Q: What is the target?

A: It is a DUF1722 domain-containing protein from Salinicoccus. The site is a largely helical surface mixing charged and aromatic side chains.

Q: Here is the target sequence: MKERGRMEQLWAHEKYRVMFHSQKHYNEIREVLKGAASYETVERLIMEAIKVSPTKGSMMNAIDHMWGYFRNCSDEDEKAEYRRLKEHLLEGEVEAEALLYFLAVLSKKYHEQYLLNSSIMESYI

And the starting minibinder: MASKKDKATKEDLNELGRILRRDNFEGFKAFMEERGLEADRKLFIDMQDLSDEEIEEWFRKRGLVREDQ

How do they meet?

A: All structures and binding effects here are computed, not measured. Binder Arg21, Arg22 and Asp23 lie against target Lys15, Gly68, Tyr69, Glu112 and Tyr114. The binder's third helix and following loop run along target Arg4, Glu8, Arg30, Leu33 and Lys34. Each trial mutates the parent, the best binder so far.

Q: Would you expect p.Arg21Leu + p.Arg41Tyr + p.Lys42Tyr to help engagement?

A: No, it should hinder engagement. In the parent, Arg21 rests on target Gly68 and Tyr69, Arg41 pairs with target Glu8, and Lys42 touches target Lys34. The variant has no reliable placement, and no single mutation can be blamed.

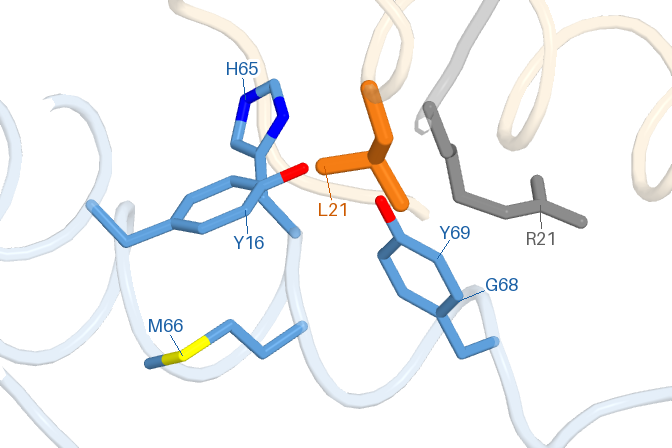
Binder p.Arg21Leu, old side chain gray and new orange, with target His65, Gly68 and Tyr69 in blue. In every panel, a dashed line is a polar contact in that particular model; the text counts only contacts that most of the models share.

Q: Is p.Arg41Tyr + p.Ile45Leu + p.Asp49Asn a gain or a loss for binding?

A: A predicted loss, with the docking uncertain. The mutations remove charges that pair with target Glu8 and Arg30 and reshape the side chain against target Leu33 and Lys34. Any of these could matter.

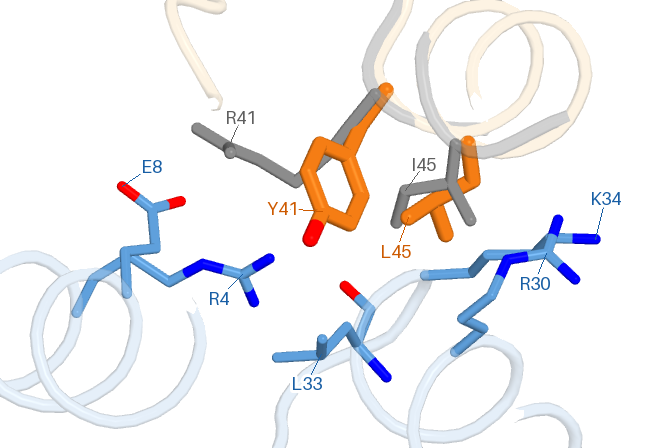
Binder p.Ile45Leu and p.Arg41Tyr, overlaid on the parent's pose, with target Glu8, Arg30 and Leu33.

Q: Would dropping p.Arg21Ile from the panel mean missing a better binder?

A: No, predicted binding declines, and no dependable pose emerges. Branched isoleucine may be unable to lie along target Gly68 and Tyr69 as the first helix's long, flexible arginine does.

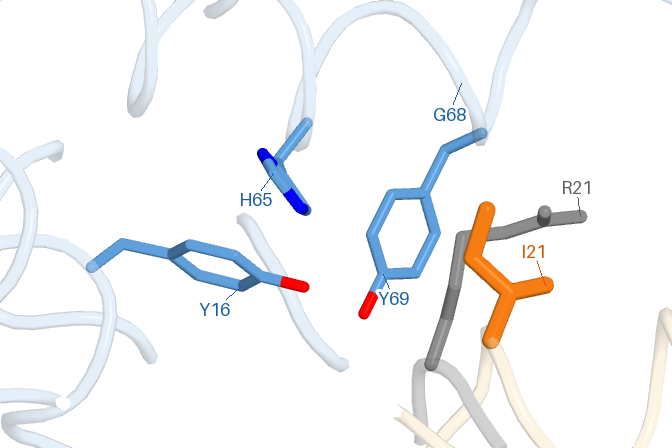
Binder p.Arg21Ile with target Gly68 and Tyr69.

Q: Does p.Arg21Gly help or hurt?

A: It hurts in the prediction, leaving the placement unresolved. Glycine retains the backbone that hydrogen-bonds to target Tyr69, but offers no side chain for packing and may loosen the helix.

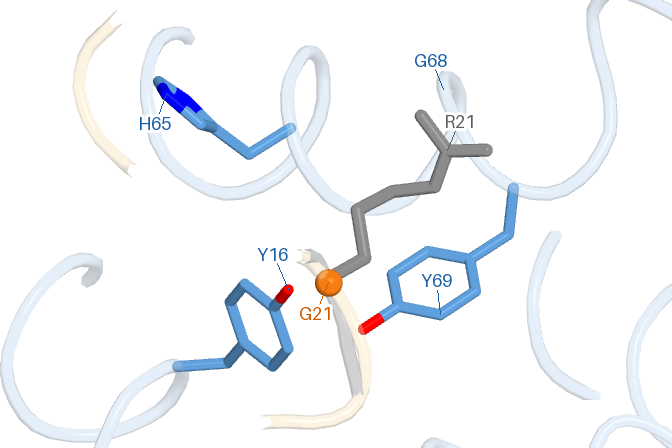
Binder p.Arg21Gly with target Gly68 and Tyr69.

Q: Is p.Asn14Leu + p.Asp23Phe + p.Asp49Glu deleterious to binding?

A: Yes, deleterious as modelled. The parent's Asn14 only grazes target Asn72, but its loop residues Asp23 and Asp49 form salt bridges with target Lys15 and Arg30. Phenylalanine cannot keep the former, and glutamate might strain the latter, though without a trustworthy pose the cause stays open.

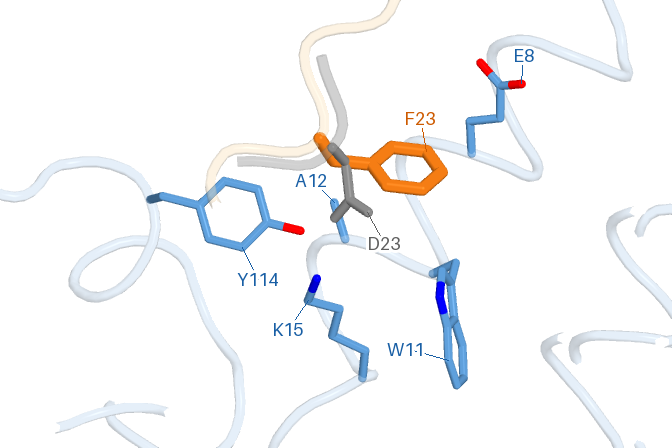
Binder p.Asp23Phe with target Lys15 and Tyr114.

Q: Would you expect p.Arg22Trp + p.Asp23His + p.Asp49Ser to help engagement?

A: No, it should hinder it. The replaced residues form salt bridges with target Glu112, Lys15 and Arg30, respectively. Losing these together may be why the variant finds no convincing fit.

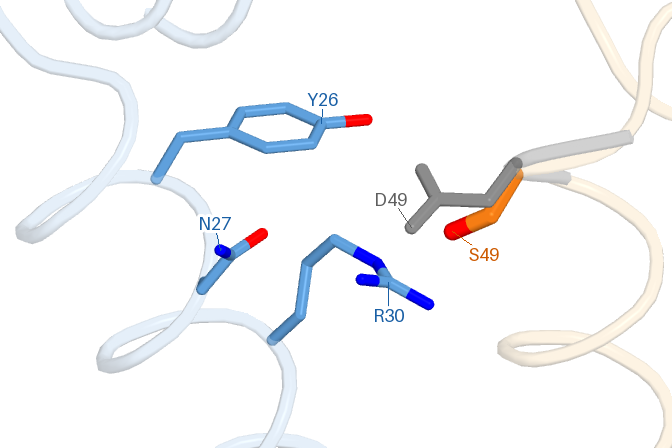
Binder p.Asp49Ser, overlaid on the parent's pose, with target Tyr26 and Arg30.

Q: Is p.Asp23Gln a gain or a loss?

A: A predicted gain, and it becomes the parent. Glutamine gives up the salt bridge to target Lys15 but keeps the Tyr114 contacts, packs against Ala12 and hydrogen-bonds to the Glu8 backbone. Its longer polar side chain seems to suit this spot. Binder Asp49 also picks up packing and a hydrogen bond with target Tyr26.

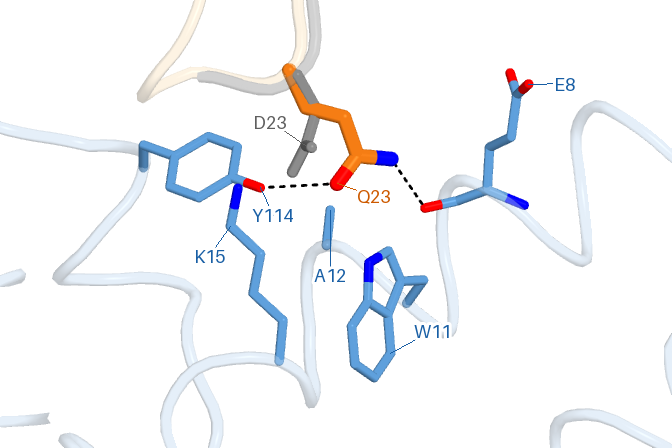
Binder p.Asp23Gln with target Glu8, Ala12, Lys15 and Tyr114.

Q: Would dropping p.Gln48Asp mean missing a better binder?

A: Yes, it is predicted to bind better and is carried forward. The loop glutamine has no lasting contact, whereas aspartate forms a salt bridge with target Arg30, plausibly the source of the gain. Binder Asp49 loses its own bridge there and hydrogen-bonds to target His65. Binder Gln23 trades its hydrogen bonds for packing against target Lys15.

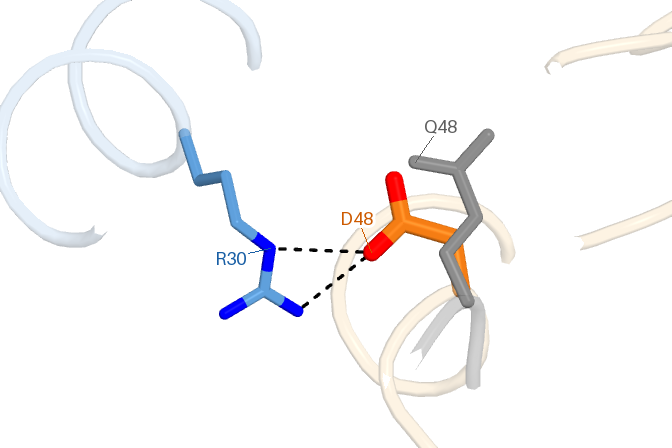
Binder p.Gln48Asp with target Arg30.

Q: Does p.Asp52Glu help or hurt?

A: It hurts predicted binding badly. Binder Asp52, in the fourth helix, pairs with target Arg71. Glutamate keeps the charge, so its extra length may be the problem, but there is no reliable pose to show how.

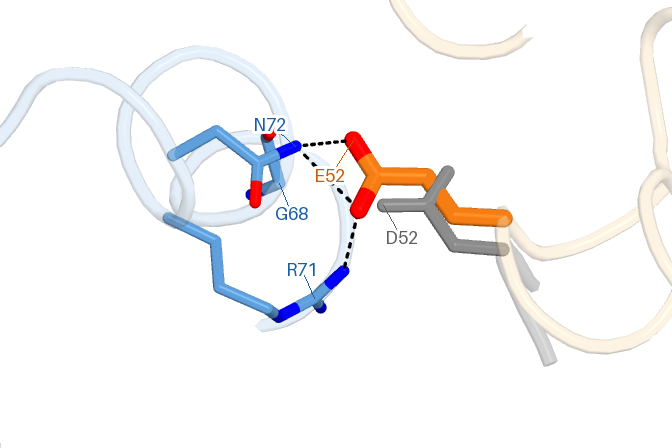
Binder p.Asp52Glu with target Arg71 and Asn72.

Q: Is p.Arg21Ala deleterious?

A: Yes, severely so in the prediction, with no settled docking. In this parent, Arg21 hydrogen-bonds through its backbone to target Lys15 and Tyr69, and through its side chain to the target's Gly68 backbone. That reach and packing, which alanine lacks, apparently outweigh repulsion from nearby target Arg71.

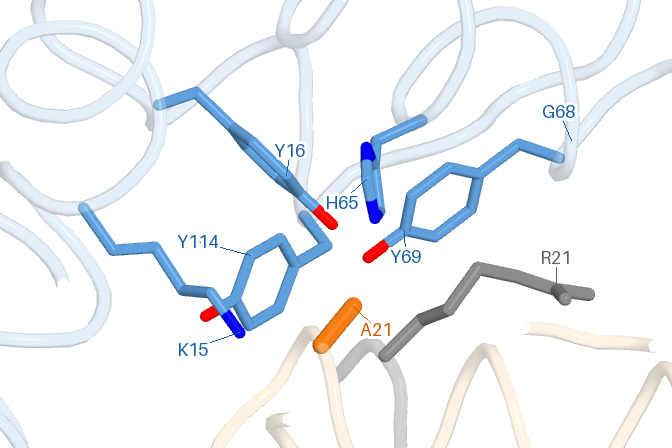
Binder p.Arg21Ala with target Lys15, Gly68 and Tyr69.

Q: Would you expect p.Ile45Gln to help engagement?

A: No, it should hinder it greatly. From the third helix, binder Ile45 nestles against target Arg30, Leu33 and Lys34. The variant cannot be placed with confidence, perhaps because a polar amide suits neither leucine nor the hydrocarbon stems of arginine and lysine.

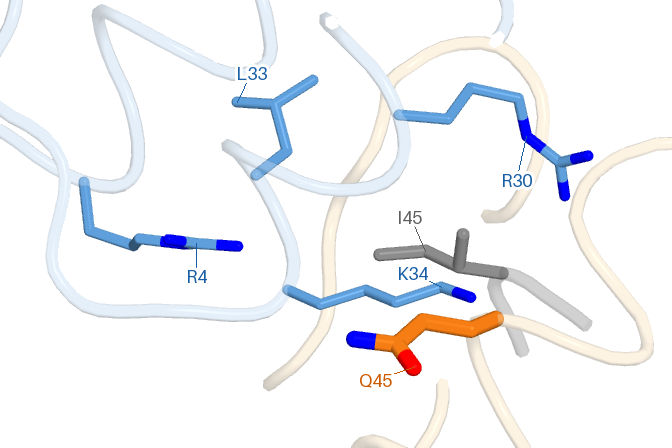
Binder p.Ile45Gln with target Arg30, Leu33 and Lys34.

Q: Is p.Arg21Val a gain or a loss?

A: A large predicted loss, with no clear pose. Like isoleucine, valine is branched and nonpolar, suggesting that hydrophobic bulk cannot replace arginine's length and hydrogen bonding at target Gly68.

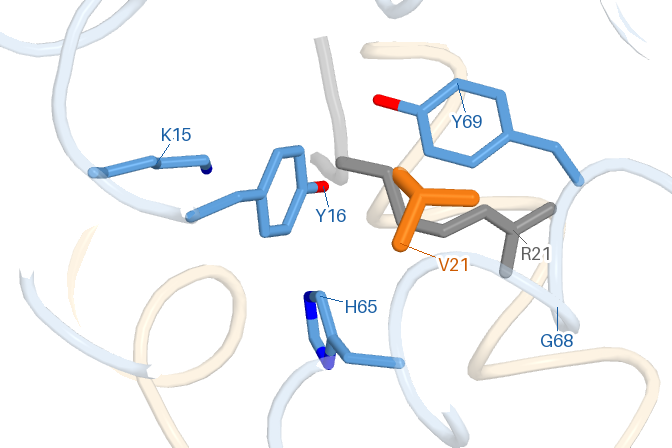
Binder p.Arg21Val with target Gly68 and Tyr69.

Q: Would dropping p.Arg22Trp mean missing a better binder?

A: No, computed binding declines. Tryptophan still lies against target Tyr114, but replaces the salt bridge to target Glu112 with packing and a hydrogen bond. Charge pairing seems worth more here than a larger ring.

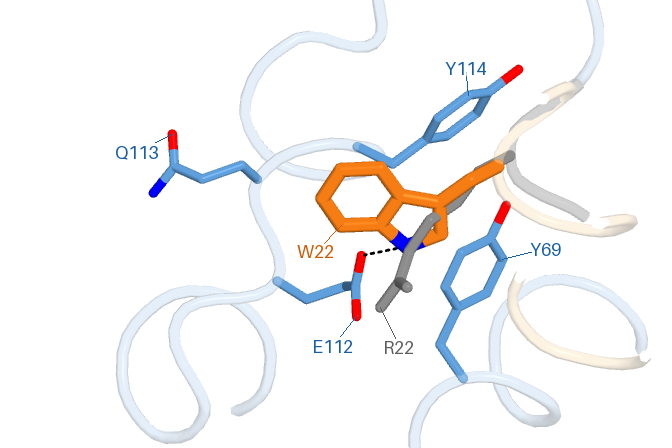
Binder p.Arg22Trp with target Glu112 and Tyr114.

Q: Does p.Arg21Val + p.Arg22Lys + p.Ile45Val help or hurt?

A: It hurts as modelled, and the binder shifts. Its Val21 moves to target Gln113 and Tyr114, Lys22 leaves target Glu112 and merely brushes Gln9, and Val45 keeps target Leu33 and Lys34 but loses Arg30. Binder Asp48 loses its salt bridge too. New packing near target Glu8 apparently fails to compensate.

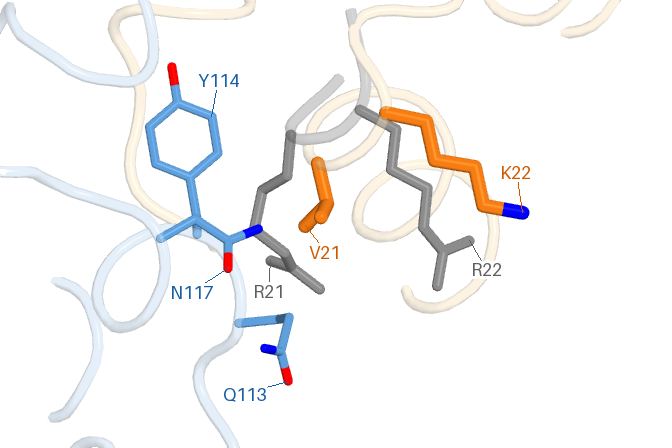
Binder p.Arg21Val and p.Arg22Lys, the parent overlaid on the new pose, with target Gln113 and Tyr114.

Q: Is p.Asn14Gln deleterious?

A: No, it is predicted to be advantageous and joins the parent. The longer amide in the first helix turns a glancing touch on target Asn72 into packing. Binder Asp52 gains a hydrogen bond to that same residue, while binder Asp49 recovers its salt bridge to target Arg30 but loses its packing there and its bond to target His65. The benefit may be spread across these changes.

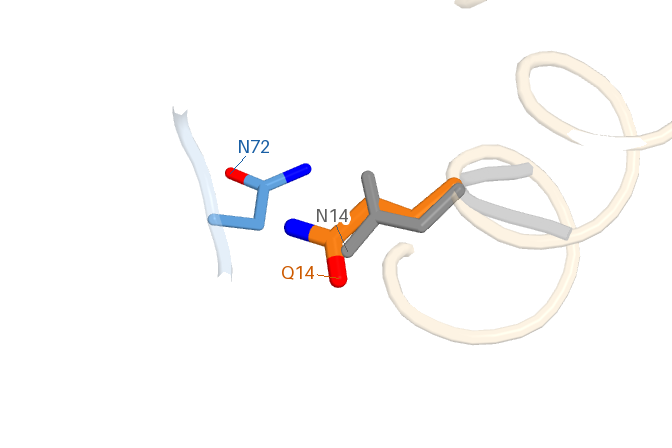
Binder p.Asn14Gln with target Asn72.

Q: Would you expect p.Lys42Ala + p.Ile45His + p.Asp52Asn to help engagement?

A: No, it should hinder it sharply, and the docking is doubtful. The mutations trim a side chain touching target Lys34, put a polar ring by target Leu33, and neutralize the partner of target Asn72. Histidine may share glutamine's problem at binder position 45, but this trial cannot isolate that.

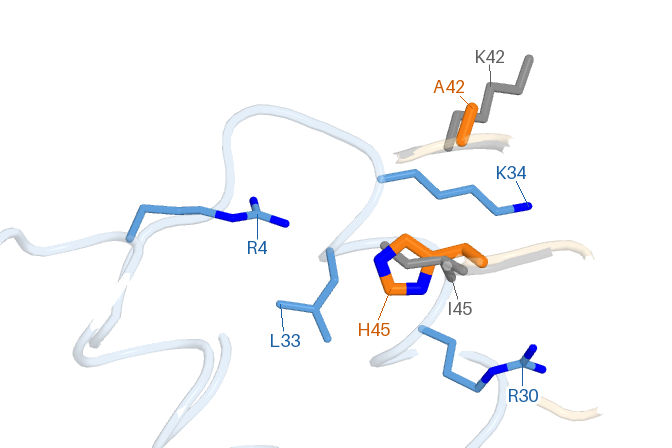
Binder p.Ile45His and p.Lys42Ala, overlaid on the parent's pose, with target Leu33 and Lys34.

Q: Is p.Ile45Phe + p.Met47Thr + p.Glu54Gln a gain or a loss?

A: A predicted gain, and all three are kept. Binder Phe45 retains the backbone hydrogen bond to target Arg30 and packs against Leu33 and Lys34, though no longer against Arg30. Binder Thr47 skims target Arg30, where methionine had no steady contact, and position 54 stays off the interface. Elsewhere, binder Arg41 packs against target Arg4, and binder Asp46 nears the like-charged target Glu31. These contacts do not clearly explain the gain or single out a mutation.

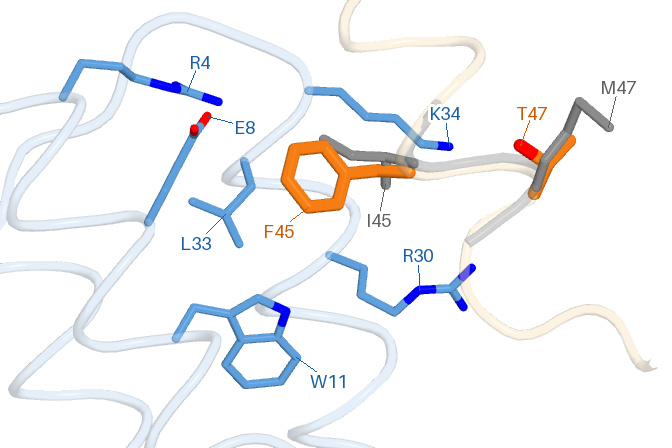
Binder p.Ile45Phe and p.Met47Thr with target Arg30, Leu33 and Lys34.

Q: Which design is best overall?

A: The one carrying p.Asn14Gln + p.Asp23Gln + p.Ile45Phe + p.Met47Thr + p.Gln48Asp + p.Glu54Gln. It is predicted to bind far better than the start, with a confidently modelled interface.

Its sequence is: MASKKDKATKEDLQELGRILRRQNFEGFKAFMEERGLEADRKLFFDTDDLSDEQIEEWFRKRGLVREDQ

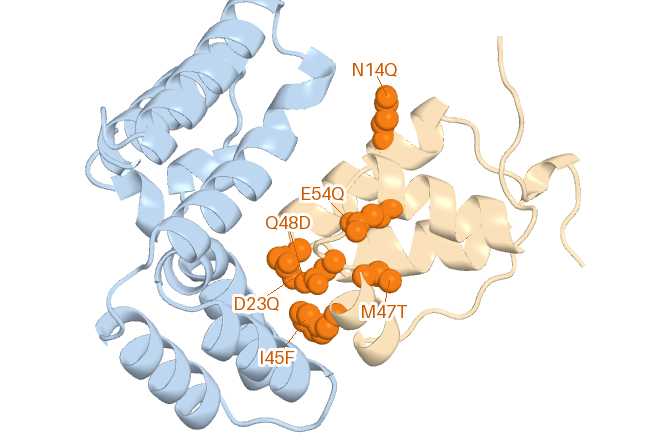
The final complex, target pale blue and binder pale orange, with side chains that differ from the start as orange spheres.

Q: What does this target want from a binder?

A: The predictions favor arginine at binder position 21, lying along target Gly68 and Tyr69, and at 22, pairing with target Glu112. They favor glutamine at 23, against target Ala12, Lys15 and Tyr114, and at 14, near target Asn72. Binder position 45 suits a substantial hydrophobe, isoleucine or phenylalanine, over target Leu33 and Lys34.

Around these, the favored design sets Asp48 and Asp49 against target Arg30 and Asp52 against target Asn72. It also keeps Arg41 paired with target Glu8 and Asp46 with target Lys34, though neither is tested alone.

The predictions argue against small or branched nonpolar residues at binder position 21, tryptophan at 22, polar residues at 45, and lengthening Asp52 to glutamate.